# Mutating a minibinder against a Dehalococcoidia VOC domain-containing protein

The target, a VOC domain-containing protein from a Dehalococcoidia bacterium: MTVFDEPIAHHLGWAVYDADVTAARYEQMLGAKFKLQPIYELQDIYNRPAKLKVYYGAFAGIAIEIIEPFEGETPHATFLREHGEGIQHLGVWVPDVKKATAEMLAKGARLTWVYSQEDHDPEAAHAAAQLTVASPYEELMEAVPANGLSYLDIKEGGTTIELLGPFVHDVIYRGGPLEGMEEWIQAFPPLDD

The starting binder, 63 residues long: ERYNIPLNTSIDELEKDEDYDVELIDSNKRIDIYEVTDKEDGTIYRIYTHAGKKYGAFIMRLN

In silico complex, binder last:
């Protein structure tokens, strides 16, 4: 039994050059409705300030996150430089992000980014992203954030897997107004308290 | 003048800093949510912490 036996929900993350244009075009062509989010202020893969413009929406029952990285070198910015626009990640909810991340690292996955962690030391999170499969599982468990998110590459040429848990789900659904997010909510419903 | 609130910023330190107003706006068993206003330039942040941890784990800029 693994932490992946009980994923709750999933979404697709799209890396794009211009989120406003992309959201409007998909509304025009597909009838999809996208809601602009507040600016995400994060740290990039070098632990430097980064900013994302993000829309949440859905089409055909699939939750879609449109992401324009406009400051810093997040994995979305790296993806755009190396591949152009496209689906950058498949987001999968797991009950325990720390455990799932450590298990994937122990199996040879590559941790490319972490964000939102229980510990208050972002340098420790960045250092955990540099660990390899050669590291002991207990060391990986110690270093990997809990209940945040992680980006992992599990196959050369494959889509990045984003692991996220109940904390990030609460970030999406609490603290701000939800008007205009009805199709997203249907495709990616809030967790119960 | 071009301040970013760093990830893992201490809520307790922000509350002591006269340049910021800090308000707890929501909480549940997993998360506390703060609205933090930089009084110098009027920037408003929403800062999410793991419940009881008092350090920013996720930050959004509202304006």
């Amino acid at each position: 039994m693994t932490v992946f036996d009980e994923p709750i929900a999933h979404h697709l993350g799209w890396a794009v050059y211009d989120a406003d244009v992309t959201a409007a075009r998909y509304e025009q062509m597909l009838g999809a409705k996208f809601k602009l989010q507040p600016i995400y202020e994060l740290q990039d893969i070098y632990n430097r300030p980064a900013k994302l413009k993000v829309y949440y929406g859905a089409f055909a029952g699939i939750a879609i996150e449109i992401i324009e990285p406009f400051e810093g070198e997040t994995p979305h910015a790296t993806f755009l430089r190396e591949h152009g626009e496209g689906i950058q990640h498949l987001g999968v909810w797991v009950p325990d992000v720390k455990k799932a991340t450590a298990e994937m690292l122990a199996k040879g996955a590559r941790l490319t980014w972490v964000y939102s962690q229980e510990d208050h030391d972002p340098e420790a999170a960045h250092a955990a992203a540099q660990l390899t499969v050669a590291s002991p599982y207990e060391e990986l468990m110690e270093a990997v954030p809990a209940n945040g998110l992680s980006y992992l590459d599990i196959k050369e040429g494959g889509t990045t897997i984003e692991l996220l848990g109940p904390f990030v789900h609460d970030v999406i659904y609490r603290g701000g107004p939800l008007e205009g997010m009805e199709e997203w909510i249907q495709a990616f419903p809030p967790l119960d308290d | 003048e071009r301040y970013n609130i760093p990830l893992n910023t201490s809520i307790d330190e922000l509350e002591k800093d006269e340049d910021y107003d800090v308000e707890l706006i929501d909480s549940n068993k997993r998360i506390d949510i703060y609205e933090v206003t930089d009084k110098e330039d009027g920037t408003i942040y929403r800062i999410y912490t793991h419940a009881g941890k008092k350090y920013g784990a996720f930050i959004m800029r509202l304006n």

The site combined a target strand (Ile39 to Gln43), Tyr115 and the loop after it, and a helix bearing Phe167, Asp170, Val171 and Arg174. The binder's fourth strand paired with the target strand, while its other strands lay against the helix. All structures and effects on binding described here came from a prediction model, not from measurement.

## D26E + N28Y + I31D

Binder Asp26 formed a salt bridge with target Arg174, Asn28 hydrogen-bonded to target Asp170, and Ile31 lay against the helix at Phe167, Asp170 and Val171. Predicted binding was greatly reduced, and the binder could not be placed reliably. A carboxylate on a hydrophobic patch, beside another acid, was a plausible cause, though the mutations were not separated.

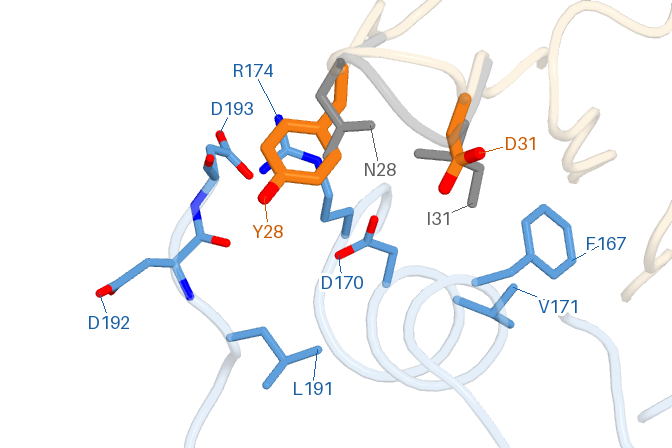
N28Y and I31D overlaid on the earlier pose near target Phe167, Asp170, Val171 and Arg174, with old side chains gray, new ones orange and target residues blue. Here and below, any dashes link polar atoms that lie close in one sampled model; the discussion ignores those that don't recur across predictions.

## S27E + R46L

Binder Ser27 only grazed target Arg174, whereas Arg46 hydrogen-bonded to the backbone of target Gly175. This candidate came out far behind in the prediction, with no dependable binding mode. Leucine's side chain cannot donate that hydrogen bond, which may have mattered.

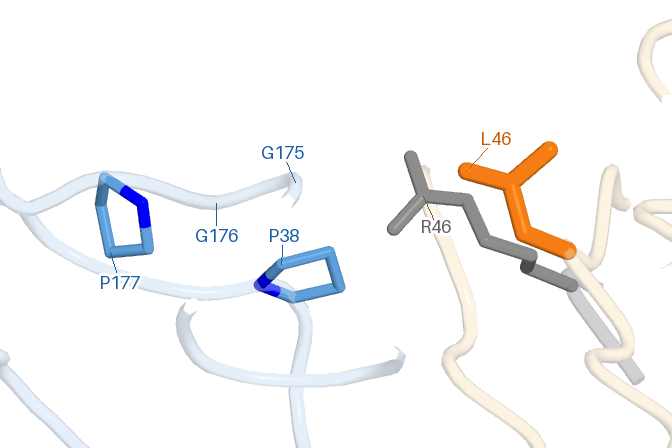
R46L near target Pro38, Gly175, Gly176 and Pro177.

## N28Q + Y48Q + H50Q

Besides Asn28, two binder rings were replaced. Tyr48 covered target Phe167 and Val171 and bonded to the Arg174 backbone; His50 touched target Gln117, Glu118, Asn147 and Phe167. The candidate underperformed badly in silico, and its position was uncertain. Flexible, polar glutamines probably covered the hydrophobic helix face poorly.

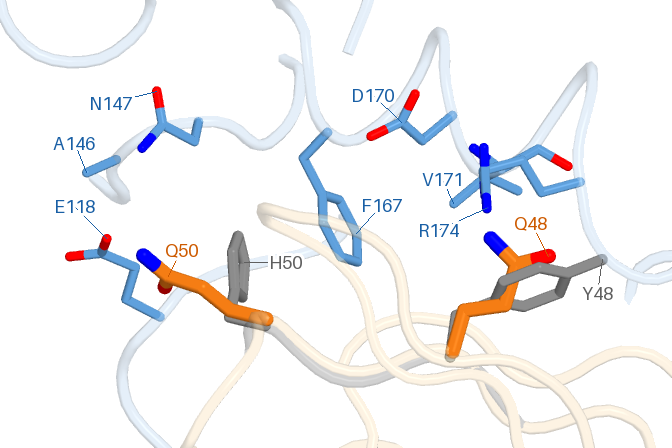
H50Q and Y48Q overlaid on the earlier pose near target Glu118, Asn147, Phe167 and Val171.

## H50T + K53H + Y55F

Binder His50 bridged the target's loop and helix, Lys53 had no lasting contact, and Tyr55 rested on target His120. The combination was predicted to be severely damaging and gave no trustworthy complex. Threonine may have been too short to span the gap that histidine filled.

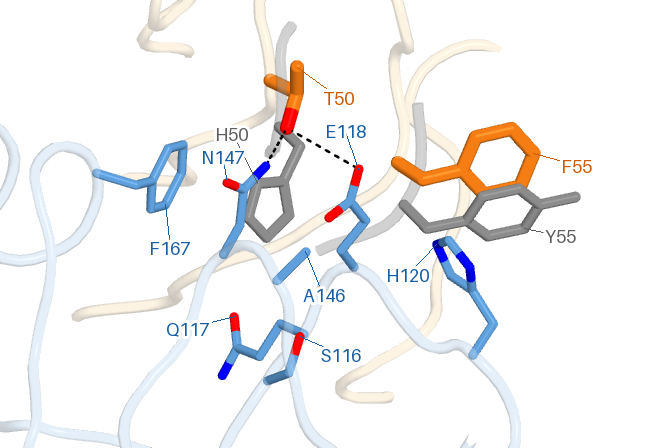
H50T and Y55F near target Gln117, Glu118, His120 and Phe167.

## I31Y + F58W

Both mutations enlarged hydrophobic binder residues: Ile31 on the target helix, and Phe58 among target Tyr40, Tyr115, Phe167 and Val171. The pair was far inferior by the score, and no clear docking emerged. Two bulkier side chains sharing the same helix face may have crowded it.

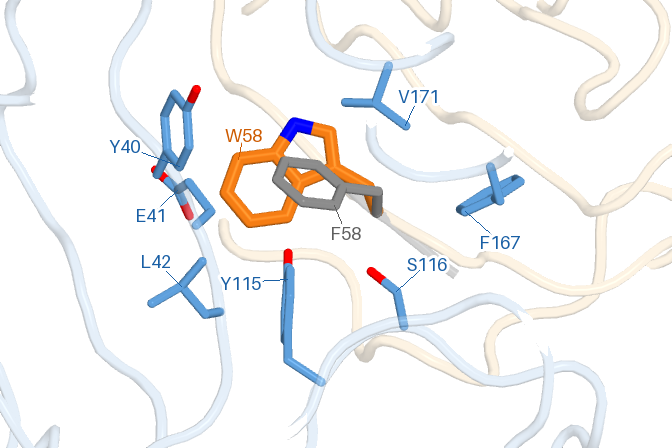
F58W overlaid on the earlier pose among target Tyr40, Tyr115, Phe167 and Val171.

## D26E + I31A

Here the binder's salt-bridge partner for target Arg174 was lengthened, and Ile31, on target Phe167 and Val171, was cut back. Predicted binding fell sharply, leaving the placement unresolved. Acidic, larger and smaller replacements had now all fared poorly, suggesting a close fit for isoleucine, although none was tested alone.

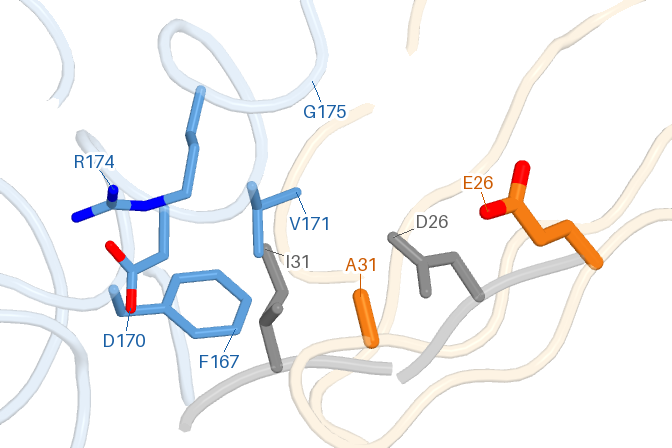
I31A and D26E near target Phe167, Val171 and Arg174.

## G56A + L62M

Binder Gly56 made no persistent target contact, and Leu62 leaned on target Pro38. This candidate outperformed the starting design in silico and became the best design so far. Met62 still met Pro38, and Ala56 stayed clear of the target. Elsewhere, binder Asn4 reached target Pro49 and His50 bonded to the target Ser116 backbone, while Arg46 lost its packing on target Gly175. Alanine might have stiffened the binder loop, but the contacts offered no clear explanation.

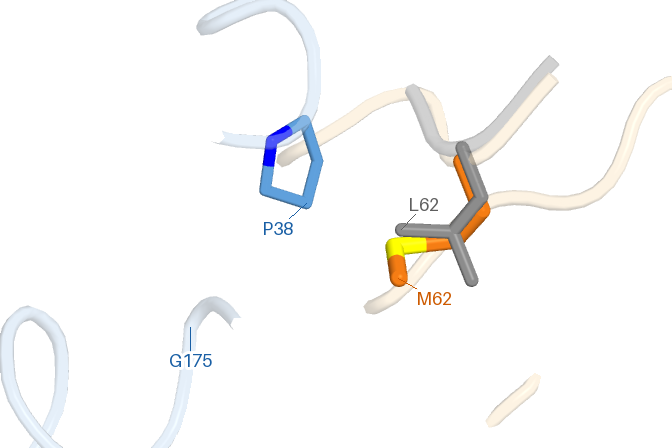
L62M near target Pro38 and Gly175.

## L7P + N8G + Y48F

In the updated design, binder Leu7 brushed target Gln43 and Gln117, and Asn8 skimmed the target loop near Asp119. Tyr48 lay on target Phe167 and Val171 without its earlier hydrogen bond. Predicted binding improved, and these mutations were carried forward with G56A + L62M.

Pro7 settled against target Gln43 and Tyr115, Gly8 made no regular contact, and Phe48 added target Gly175 to its neighbors. Shedding an unpaired hydroxyl while keeping the ring may have suited this nonpolar patch, but the reshaped loop could equally have contributed.

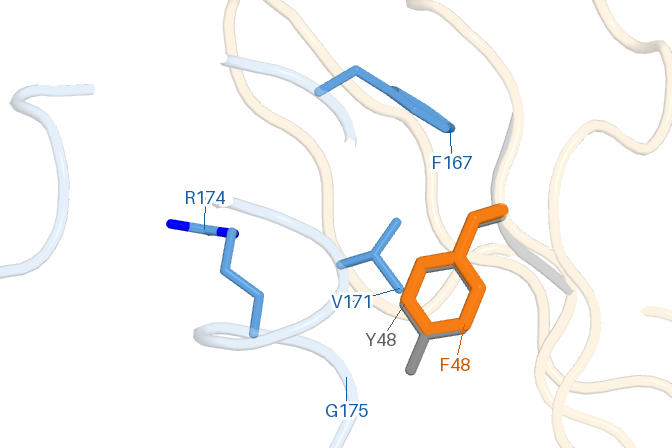
Y48F near target Phe167, Val171, Arg174 and Gly175.

## R61P + M62I

Binder Arg61 paired its backbone with target Ile39 and formed a salt bridge with target Glu41; Met62 touched target Pro38. The candidate fell far behind the best design so far in the prediction. Ile62 kept its contact, but Pro61 lost both the backbone bond and the salt bridge, and the binder's hydrogen bonds to target Ser116 disappeared. Proline, with neither an amide hydrogen nor a charge, was the likelier cause.

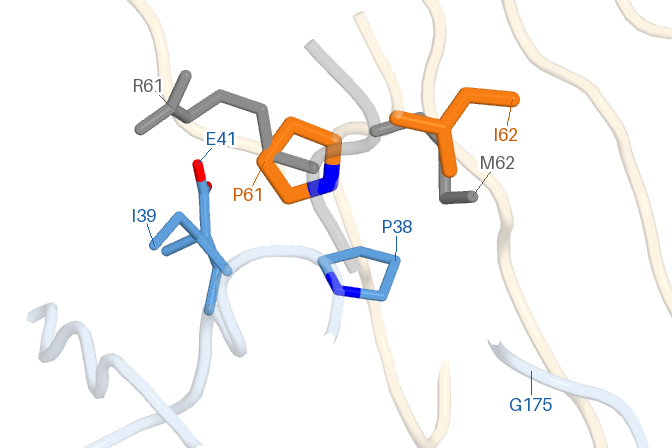
R61P and M62I near target Pro38, Ile39 and Glu41.

## R30K + F48M + R61Q

Binder Arg30 formed a salt bridge with target Asp170, bonded to the Asp192 backbone and touched Pro166 and Leu191. Phe48 covered the target helix, and Arg61 engaged target Glu41. Replacing all three was predicted to be highly damaging, and no reliable complex formed in the model. Lysine has fewer hydrogen-bond donors than arginine, methionine lacks a ring, and glutamine has no charge; any of these could have counted.

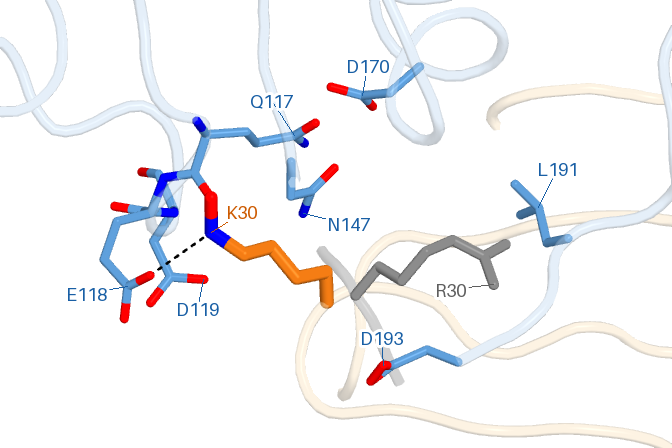
R30K with target Glu118, Asp170, Leu191 and Asp193.

## D26E + Y55F + F58W

Binder Asp26 paired with target Arg174, Tyr55 scarcely reached target Asp119, and Phe58 sat among target Tyr40, Tyr115 and Val171. The candidate underperformed by a wide margin in silico.

Glu26 kept the salt bridge, Phe55 met target His120, and Trp58 reached further, to target Leu42, Leu149, Phe167 and Val168. However, binder Asn28 lost its hold on the helix, and His50 its bond to target Ser116. Tryptophan may have filled the pocket at its neighbors' expense: more contacts at one position did not make a better interface.

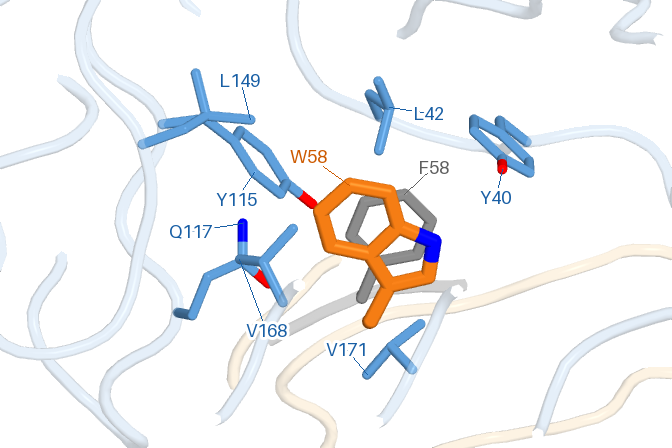
F58W among target Tyr40, Leu42, Tyr115, Leu149 and Val171.

## K29R + R61E

Binder Lys29 rested on target Asp193, while Arg61 lay between its target partner Glu41 and the like-charged Lys51. Predicted binding was reduced. Arg29 kept its contact, and Glu61 preserved the backbone pairing and formed a salt bridge with Lys51, but now faced a like charge in Glu41. Binder His50 and Ala57 also lost their bonds to target Ser116. Glu41 thus appeared to be the more valuable charge partner.

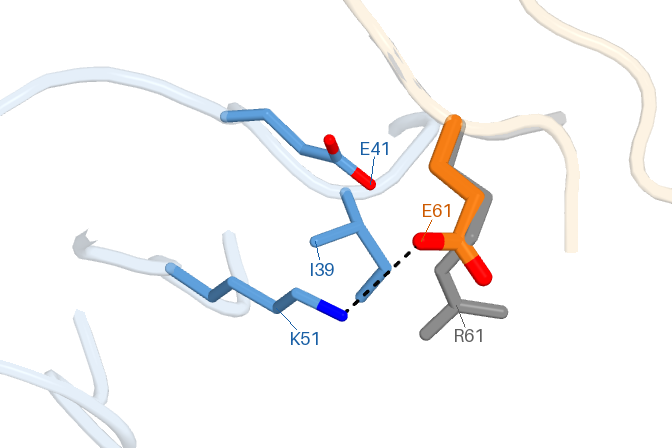
R61E near target Ile39, Glu41 and Lys51.

## K29Y + H50Q

Binder Lys29 touched target Asp193, and His50 bonded to the target Ser116 backbone while contacting Glu118, Asn147 and Phe167. This pair was inferior by the score. Tyr29 hardly met the target's tail. Gln50 bonded to the target Gln117 backbone instead and kept only Phe167 among its packing partners, and binder Ala57 let go of Ser116. The histidine ring seemed better shaped for this junction.

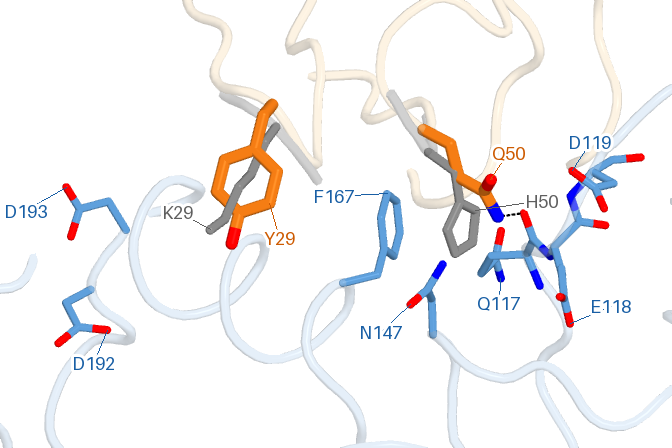
H50Q and K29Y near target Gln117, Phe167, Asp192 and Asp193.

## G8V + M60V

Binder Gly8 had no stable contact, whereas Met60 stretched across target Pro38, Tyr40 and Gly175. The candidate came out a long way behind in the prediction. Val8 found target Pro122, but Val60 no longer reached Gly175. The binder shifted, separating Phe48 from target Phe167 and His50 from its Ser116 bond. Either the shortened side chain or the loss of glycine's flexibility could have driven the movement.

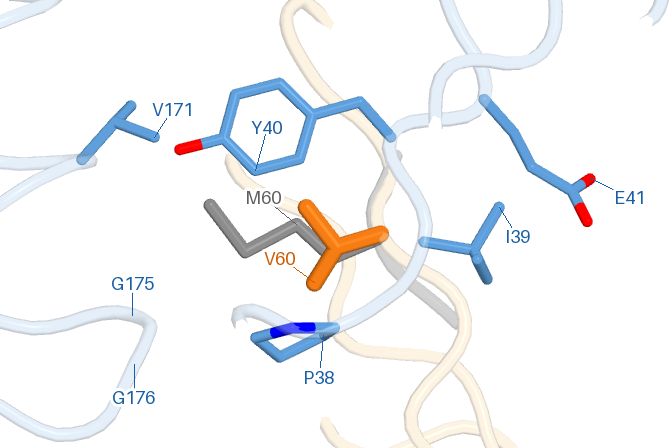
M60V near target Pro38, Tyr40 and Gly175.

## R30Y + F48M + Y55L

Binder Arg30 linked target Asp170 to the target's tail, Phe48 covered target Phe167 and Val171, and Tyr55 lightly touched target Asp119. Predicted binding dropped steeply, with no credible placement. Tyrosine could not supply the salt bridge, and methionine again removed the ring at position 48, so there were two likely causes.

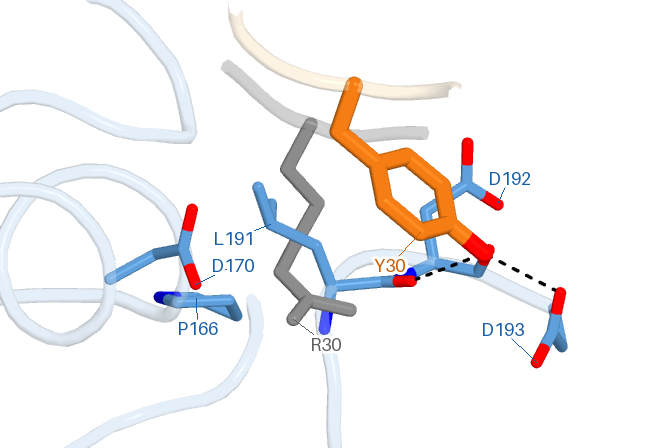
R30Y near target Pro166, Asp170, Leu191 and Asp192.

## R2F + K53F

Binder Arg2 just reached target Pro49, and Lys53 now lay against target His120. The candidate underperformed in silico. Phe2 spread over target Pro49 to Lys51, Glu71 and Gly72, Phe53 moved to target Asp119, and the binder backbone gained bonds to target Tyr115. Yet binder Phe48 lost target Phe167, and His50 lost its Ser116 bond and Glu118 contact. The new contacts apparently did not compensate for those central losses.

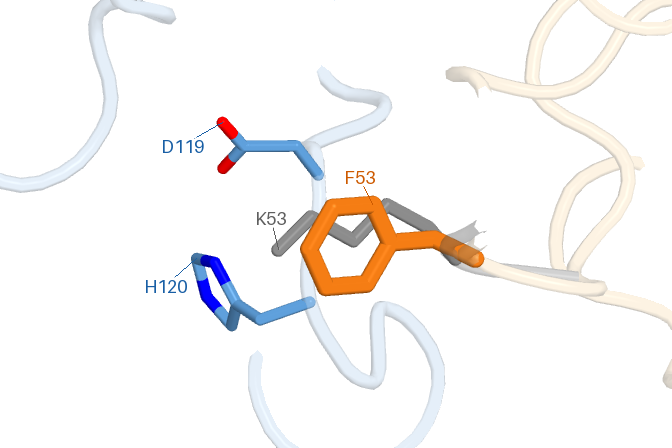
K53F near target Asp119 and His120.

## E1H + R30V + M60V

Binder Glu1 only grazed target Pro49 and Glu71, Arg30 held target Asp170, and Met60 spanned target Pro38, Tyr40 and Gly175. The set was far inferior by the score, and the model could not settle on a complex. Short valines presumably replaced neither arginine's charge nor methionine's reach.

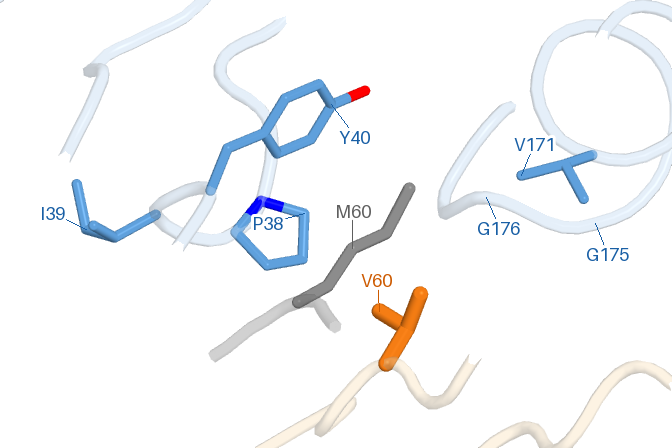
M60V near target Pro38, Tyr40, Val171 and Gly175.

## The resulting design

The best design overall carried L7P + N8G + Y48F + G56A + L62M. Its predicted binding was far better than that of the starting binder, and its interface was modelled with confidence.

Its sequence: ERYNIPPGTSIDELEKDEDYDVELIDSNKRIDIYEVTDKEDGTIYRIFTHAGKKYAAFIMRMN

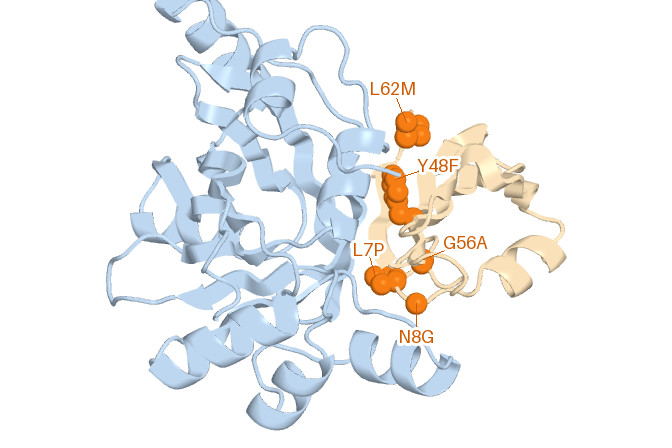
The final complex, with the target pale blue, the binder pale orange and side chains that differ from the start as orange spheres.

## What this target wants from a binder

Because mutations always came in groups, preferences at single positions remained inferences. The predictions favored a closely fitted hydrophobic center over target Tyr40, Tyr115, Phe167 and Val171: isoleucine at binder position 31, phenylalanine at 48 and 58, and a long methionine at 60. They also favored backbone pairing of binder residues 59 and 61 with target Glu41 and Ile39, and hydrogen bonds from binder His50 and Ala57 to target Ser116.

Around that center, the favored arrangement matched charges: binder Asp26 with target Arg174, Arg30 with target Asp170, and Arg61 with target Glu41. Binder Asn28 and Arg46 added hydrogen bonds at the helix and just beyond it. The accepted mutations were mostly in binder loops, plus one that kept an aromatic ring.

The predictions argued against polar or resized residues in the center, proline in the pairing strand, removal of the arginines that held the target, and new contacts gained at the cost of those around target Ser116 and Phe167.